How does a small protein grip a surface that is greasy in one place and charged right next door? The target here, a bacterial polymerase nucleotidyl transferase domain-containing protein, sets leucines and alanines beside a cluster of acidic side chains. A binder has to cover the first while giving the second polar company.

Target sequence: MQRRRRAPLSLAELRTVFRPFCEKYRIRRLEVFGSAAKGRATHESDVDLLVTLDESKAAAASDLLEMAGEAEELVGAPVDFVLRPSLEKSPNPFAREEILASAVCLYGS

The starting design, a 79-residue minibinder: MLSKEERLFLAELLIRVYKEYREKLGRKIFFREFIRYVKENPEEVKREMRELFREFGDEYSKLPEKYDEAFEDLLKRIQ

Folding the sequences together gives this model.
């Protein structure tokens, strides 16, 4: 399994692979941003995920780390896993606005 | 004893260290390889998480009083 190369997943494929993932972890909303959202992903691109958790269910720290690892298995590429509250607290409003403007919904409301 | 919010914060810091480690290496790695590195180099990773905490400041969260113990507990949950 060494030196594997993969084509990036389309938005439709991302929606398909992440539906059961979001159901398993009770993710309220999952969005993609960056190159994958803009249709510019390459085989070397990370997949940028913006994640909104269901606050009515307590998420354990181990679940967050497990989610991050599992997300990479699903897409076959490194994943940048960003929680939405953390993005909204970011001191850089231009980066925050750019991410939120480009984000495309994969799951939820 | 850590609150839910403190545990989530530590997990987020670790994920951010992963991103920086991946960028530093300049090659594709996955989270599982990074977790192996953390277990082999726990003091280096703890130091890097503290450096990232200084960048985010107190505006975001507060480092737990028993940070080293909390980090070890977090690692026990990762297998």
């Amino acid at each position: 399994m060494q030196r594997r190369r993969r084509a990036p997943l389309s938005l439709a494929e991302l929606r398909t692979v992440f539906r059961p993932f979001c159901e398993k972890y009770r993710i309220r909303r999952l969005e993609v941003f960056g190159s994958a959202a803009k249709g510019r992903a390459t085989h070397e691109s990370d997949v940028d995920l913006l994640v909104t958790l269901d606050e009515s269910k307590a998420a354990a720290a181990s679940d967050l780390l497990e989610m991050a690892g599992e997300a990479e298995e699903l897409v076959g590429a490194p994943v940048d896993f960003v929680l939405r509250p953390s993005l909204e607290k970011s001191p850089n409003p231009f980066a925050r606005e750019e991410i939120l403007a480009s984000a495309v919904c994969l799951y939820g409301s | 004893m850590l609150s839910k919010e403190e545990r989530l914060f530590l997990a987020e810091l670790l994920i951010r260290v992963y991103k920086e480690y991946r960028e530093k290496l300049g090659r594709k790695i996955f989270f599982r390889e990074f977790i192996r590195y953390v277990k082999e180099n726990p003091e280096e990773v703890k130091r890097e998480m503290r450096e990232l905490f200084r960048e985010f400041g107190d505006e975001y969260s507060k480092l737990p009083e028993k940070y080293d113990e909390a980090f070890e507990d977090l690692l026990k949950r990762i297998q």

All structures and binding changes here are computed by modelling each variant, and none is measured.

Round one tries K28R in a binder loop, where Lys28 hydrogen-bonds to the backbone of target His43 and rests on Pro78. Introducing it leaves predicted affinity about unchanged. Arg28 lies against target Glu44 and Pro78, suggesting that either long, positive side chain serves. The starting design stays.

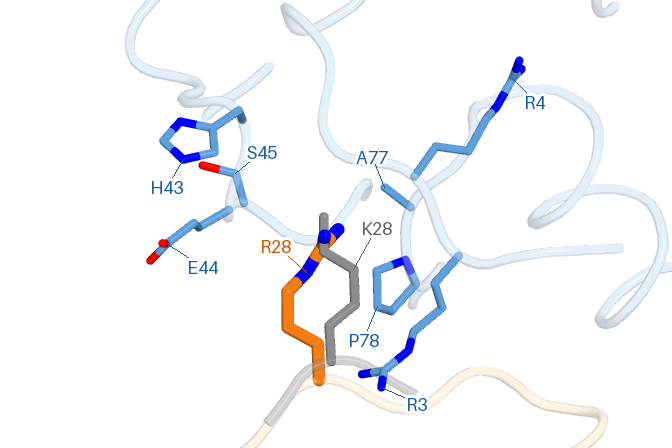
K28R near target His43, Glu44 and Pro78, with the old side chain gray, the new one orange and target residues blue. Each close-up shows one of several predicted models, with close polar atoms joined by dashes; the discussion ignores those that don't recur across predictions.

Round two is E12D+Y18Q, in the binder's first helix. Glu12 touches target Leu83 and hydrogen-bonds to Ser86, while Tyr18 both leans on and hydrogen-bonds to target Glu72. The variant's predicted affinity falls sharply. Asp12 keeps both partners, but Gln18 has no steady contact, perhaps lacking tyrosine's reach, though neither change is tested alone.

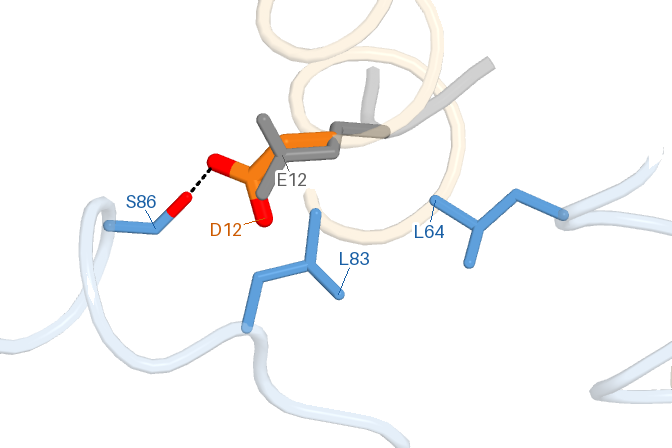
E12D beside target Leu83 and Ser86.

Round three combines K19E+R22Y+F30I. The binder's Lys19 touches target Asp80, Arg22 forms salt bridges with target Asp46, Glu72 and Asp80, and Phe30 covers target Glu72, Gly76 and Ala77. The expected effect on affinity is severely detrimental. No reliable bound structure emerges. Removing two positive charges and adding a negative one beside an acidic patch is a plausible cause, as is losing the ring.

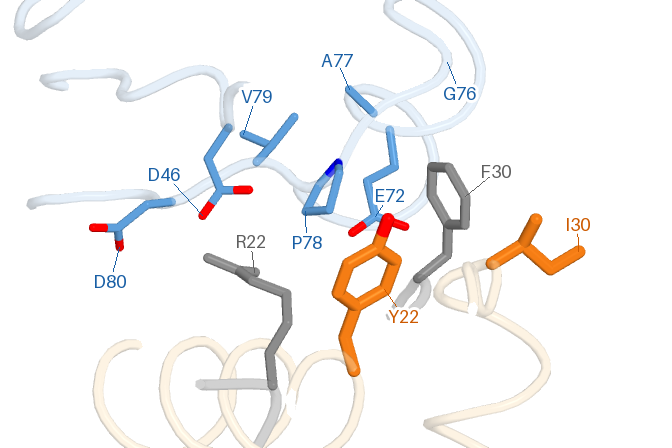
R22Y and F30I with target Asp46, Glu72, Pro78 and Asp80.

Round four tests E12D+D73W, shortening the contact with target Leu83 and Ser86 again and replacing Asp73, which has no steady partner, in the binder's fourth helix. Against the starting design, it wins on predicted affinity. Asp12 holds the same contacts, and Trp73 reaches target Ala61, possibly burying more nonpolar surface. Both substitutions carry forward.

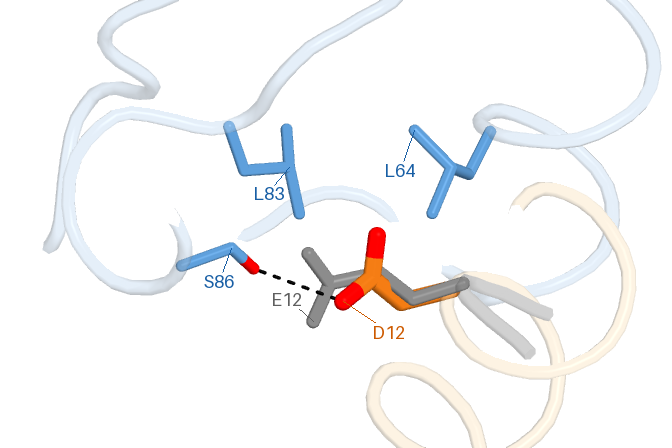
E12D with target Leu64, Leu83 and Ser86.

Round five brings L8I+K28N+L74V. The binder's Leu8 sits on target Leu64, Lys28 now pairs with target Asp46, and Leu74 grazes target Leu65. Introducing the trio lowers predicted affinity. Ile8 shifts to target Ala61, Asn28 swaps the salt bridge for a hydrogen bond to target Glu44's backbone, and Val74 loses touch. Binder Arg77 gains salt bridges, but Ala11 and Trp73 leave target Ala61, and the lost packing may matter more.

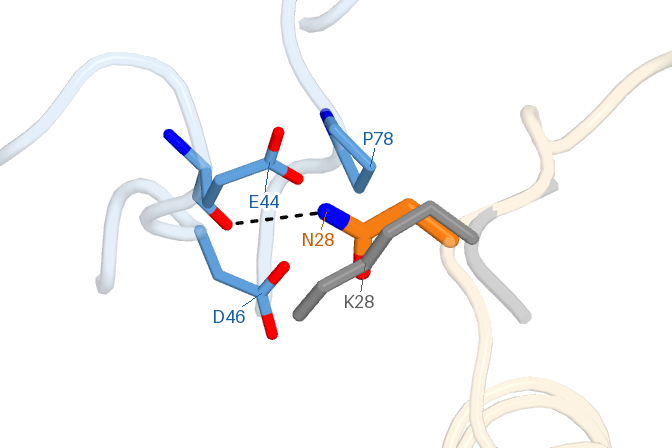
K28N near target Glu44, Asp46 and Pro78.

Round six is L74W+R77Q, at fourth-helix positions that only brush target Leu65 and Ser62, respectively. Modelled affinity drops steeply. Trp74 settles on Leu65, but Gln77 finds no partner and the binder's Trp73 loses target Ala61. A second bulky ring may disturb how this helix sits.

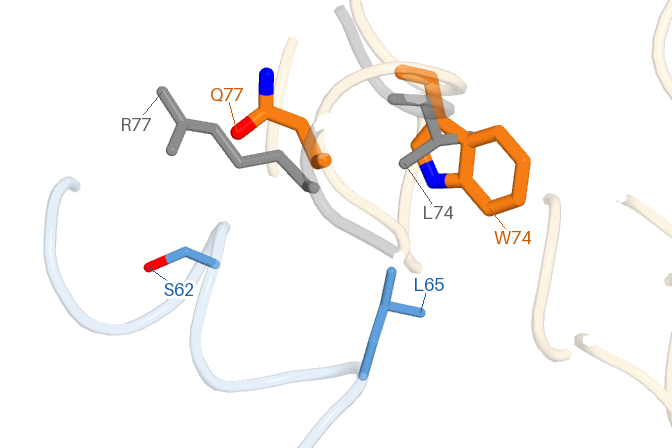
L74W and R77Q facing target Ser62 and Leu65.

Round seven tries F56Y in the binder's third helix, where Phe56 has no steady target contact. Essentially no effect on affinity is expected. Tyr56 is equally unengaged, so its hydroxyl seems to add nothing, and it is not kept.

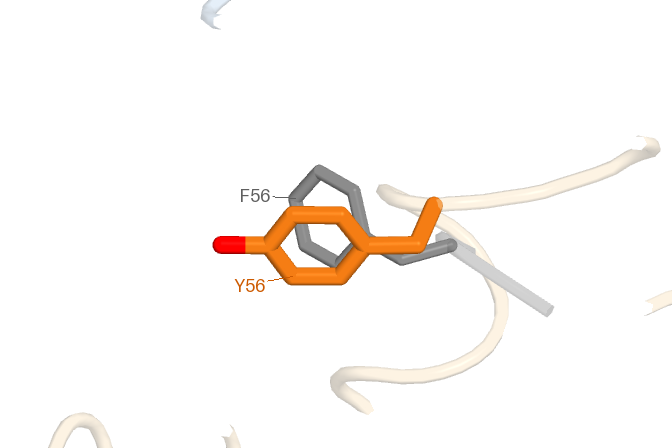
F56Y, with no target residue close enough to draw.

Round eight combines K28L+E33D+L74E. On the binder, Lys28 contacts target Asp46 and Pro78, Glu33 has no partner, and Leu74 skims target Leu65. Against the best design so far, the variant loses on predicted affinity. Leu28 and Asp33 engage the target's N-terminal tail around Arg3, while Glu74 just reaches target Ser62. The binder's first helix loses contacts with target Ala61, Leu64 and Leu83, so the altered pose may be a poor trade.

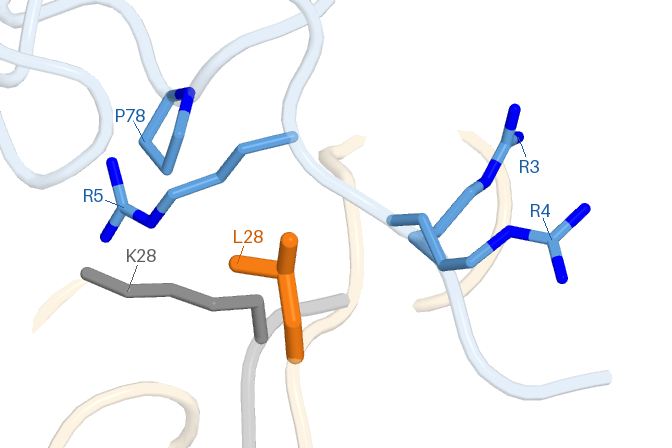
K28L with target Arg3, Arg4, Arg5 and Pro78, the old binder laid onto the new pose.

Round nine makes one substitution, R77L, where the binder's arginine grazes target Ser62. Introducing it raises predicted affinity. Leu77 nestles against target Ala61, Ser62 and Leu65. A branched hydrocarbon probably suits this mostly nonpolar patch better than a charged group that is costly to bury. It joins the best design so far.

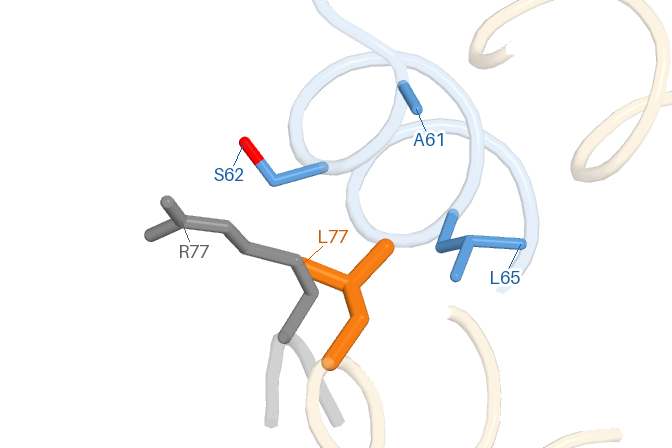
R77L beside target Ala61, Ser62 and Leu65.

Round ten is L8V+F31H. The binder's Leu8 touches target Ala59 and Leu64, and Phe31, in its second helix, lies across target Leu65, Ala68 and Gly69. Computed affinity plunges. The model cannot place the binder with confidence. Both substitutions remove hydrophobic surface, a likely explanation, though their shares are unknown.

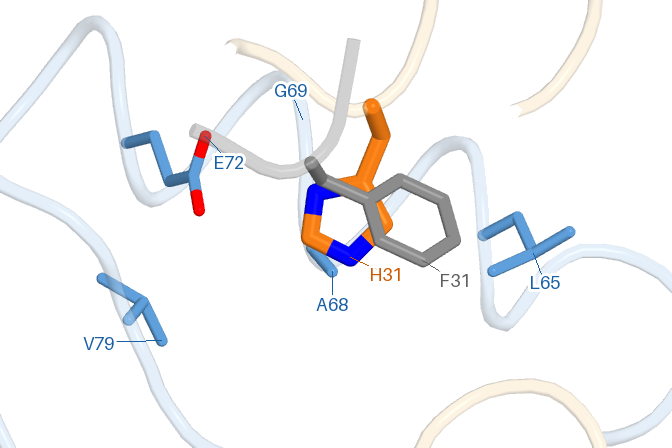
F31H with target Leu65, Ala68, Gly69 and Glu72.

Round eleven tries R22I+I29V+F31I. Binder Arg22 bridges target Asp46 and Asp80, Ile29 brushes target Pro78, and Phe31 covers target Leu65, Ala68 and Gly69. The expected effect on affinity is strongly detrimental. Ile22 makes no lasting contact, Val29 stays peripheral, and Ile31 keeps Ala68 but misses Leu65 and Gly69. Lost charge pairing and thinner packing could both contribute.

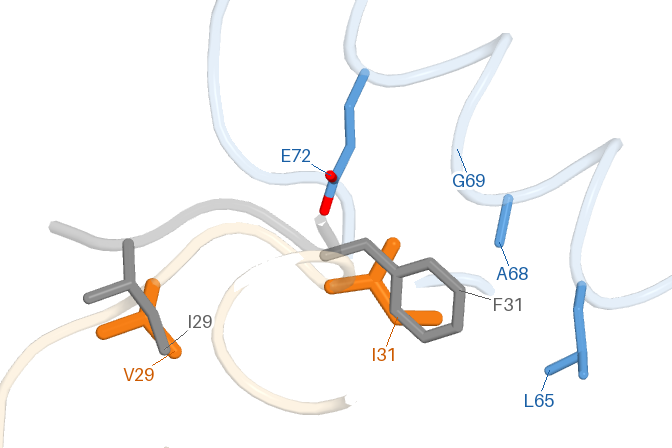
F31I and I29V near target Leu65, Ala68, Gly69 and Glu72.

Round twelve, I29F+F31Y+L77Q, revisits the same Ile29 and Phe31 contacts, along with the binder leucine on target Ala61, Ser62 and Leu65. Against the best design so far, it loses on modelled affinity. Tyr31 preserves the ring's packing and hydrogen-bonds to target Leu65's backbone, but Phe29 loses contact, Gln77 hardly touches, and binder Ile15 slips off Leu65. Looser coverage of that leucine may be the cost.

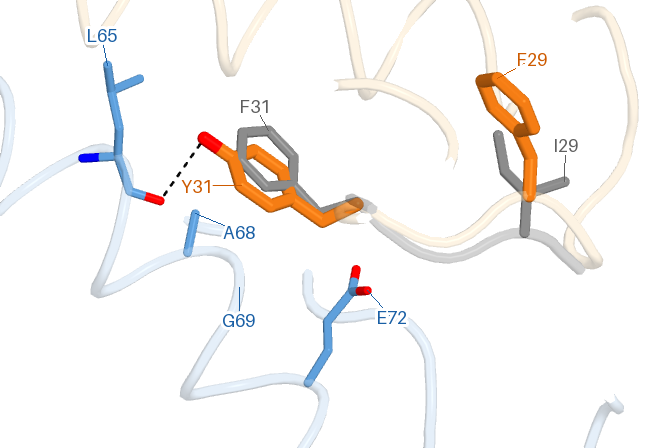
F31Y and I29F near target Leu65, Ala68, Gly69 and Glu72.

Round thirteen returns to F56Y, with the binder's Phe56 still lacking a partner. Introducing it leaves predicted affinity roughly where it was. Tyr56 only skims target Pro91, apparently too little to matter, and Phe56 stays.

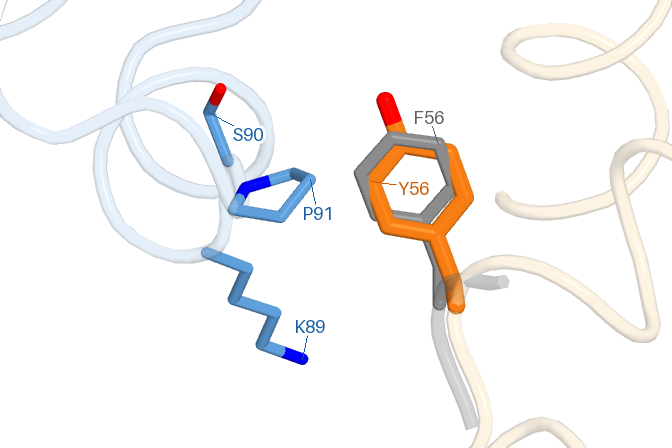
F56Y near target Lys89, Ser90 and Pro91.

Round fourteen tests W73A, removing the binder ring that rests on target Ala61. The variant's predicted affinity decreases. Ala73 makes no steady contact. As a lone substitution, this shows that the tryptophan contributes in the model, probably by reaching across a gap that a methyl group cannot span.

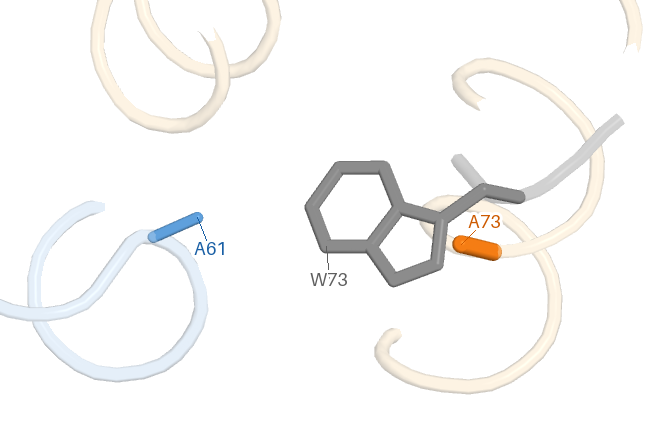
W73A opposite target Ala61.

Round fifteen is D12E+K19M+L25E, all in the binder's first helix. Asp12 contacts target Leu83 and Ser86, Lys19 touches target Asp80, and Leu25 has no partner. The expected effect on affinity is beneficial. Glu12 and Met19 keep their predecessors' contacts and Glu25 makes none, so the contacts do not explain the gain. All three carry forward.

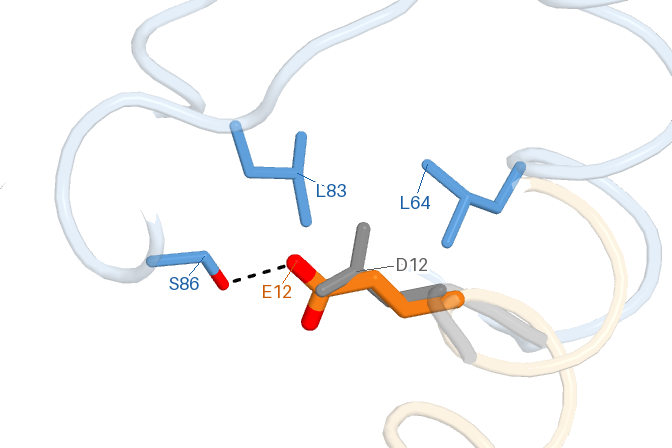
D12E beside target Leu64, Leu83 and Ser86.

Round sixteen combines I15V+Y18M+R22K. Binder Ile15 sits among target Leu64, Leu65, Ala68 and Phe81, Tyr18 hydrogen-bonds to target Glu72, and Arg22 engages target Asp46, Asp80 and the Val79 backbone. Against the best design so far, it loses heavily on predicted affinity. No dependable binding pose is found. The changes look mild, but valine is shorter, methionine has no hydroxyl, and lysine cannot spread hydrogen bonds as widely as arginine. Any of these could matter.

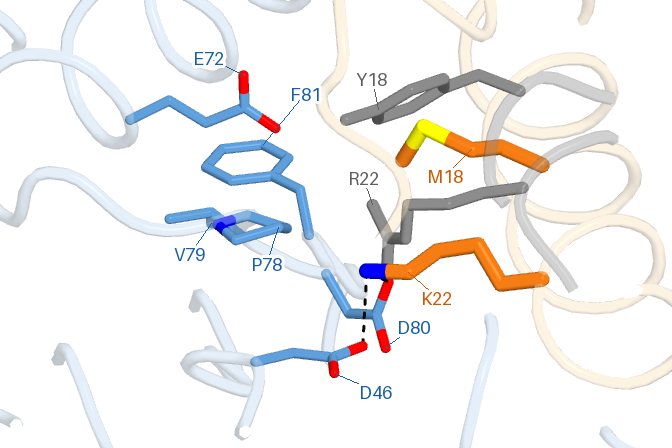
R22K and Y18M with target Asp46, Glu72, Val79 and Asp80.

The overall best comes from round fifteen. It carries K19M+L25E+D73W+R77L, with Glu12 restored, and is predicted to bind far better than the start, through a confidently modelled interface.

Final sequence: MLSKEERLFLAELLIRVYMEYREKEGRKIFFREFIRYVKENPEEVKREMRELFREFGDEYSKLPEKYDEAFEWLLKLIQ

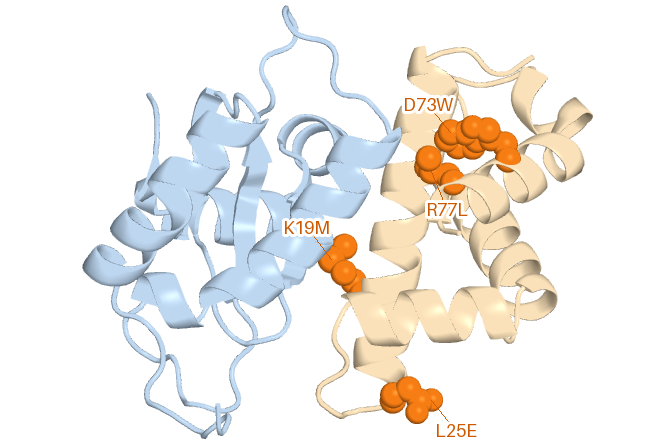
The final complex, with the target pale blue, the binder pale orange and side chains that differ from the start as orange spheres.

For this target, the predictions favor broad hydrophobic coverage of the helix running from Ala61 to Gly69. The binder supplies it with Leu8, Ala11, Ile15 and an aromatic ring at 31, extended by Trp73 and Leu77, the two residues supported by single substitutions. Toward the acidic patch, they favor keeping binder Arg22 for target Asp46 and Asp80, and binder Tyr18 and Phe30 for target Glu72, although these were only changed in combinations.

There is latitude at binder positions 12 (Asp or Glu), 28 (Lys or Arg) and 56 (Phe or Tyr). The predictions argue against shrinking the central hydrophobic side chains, putting polar residues at 77, or giving up established packing for new contacts at the rim.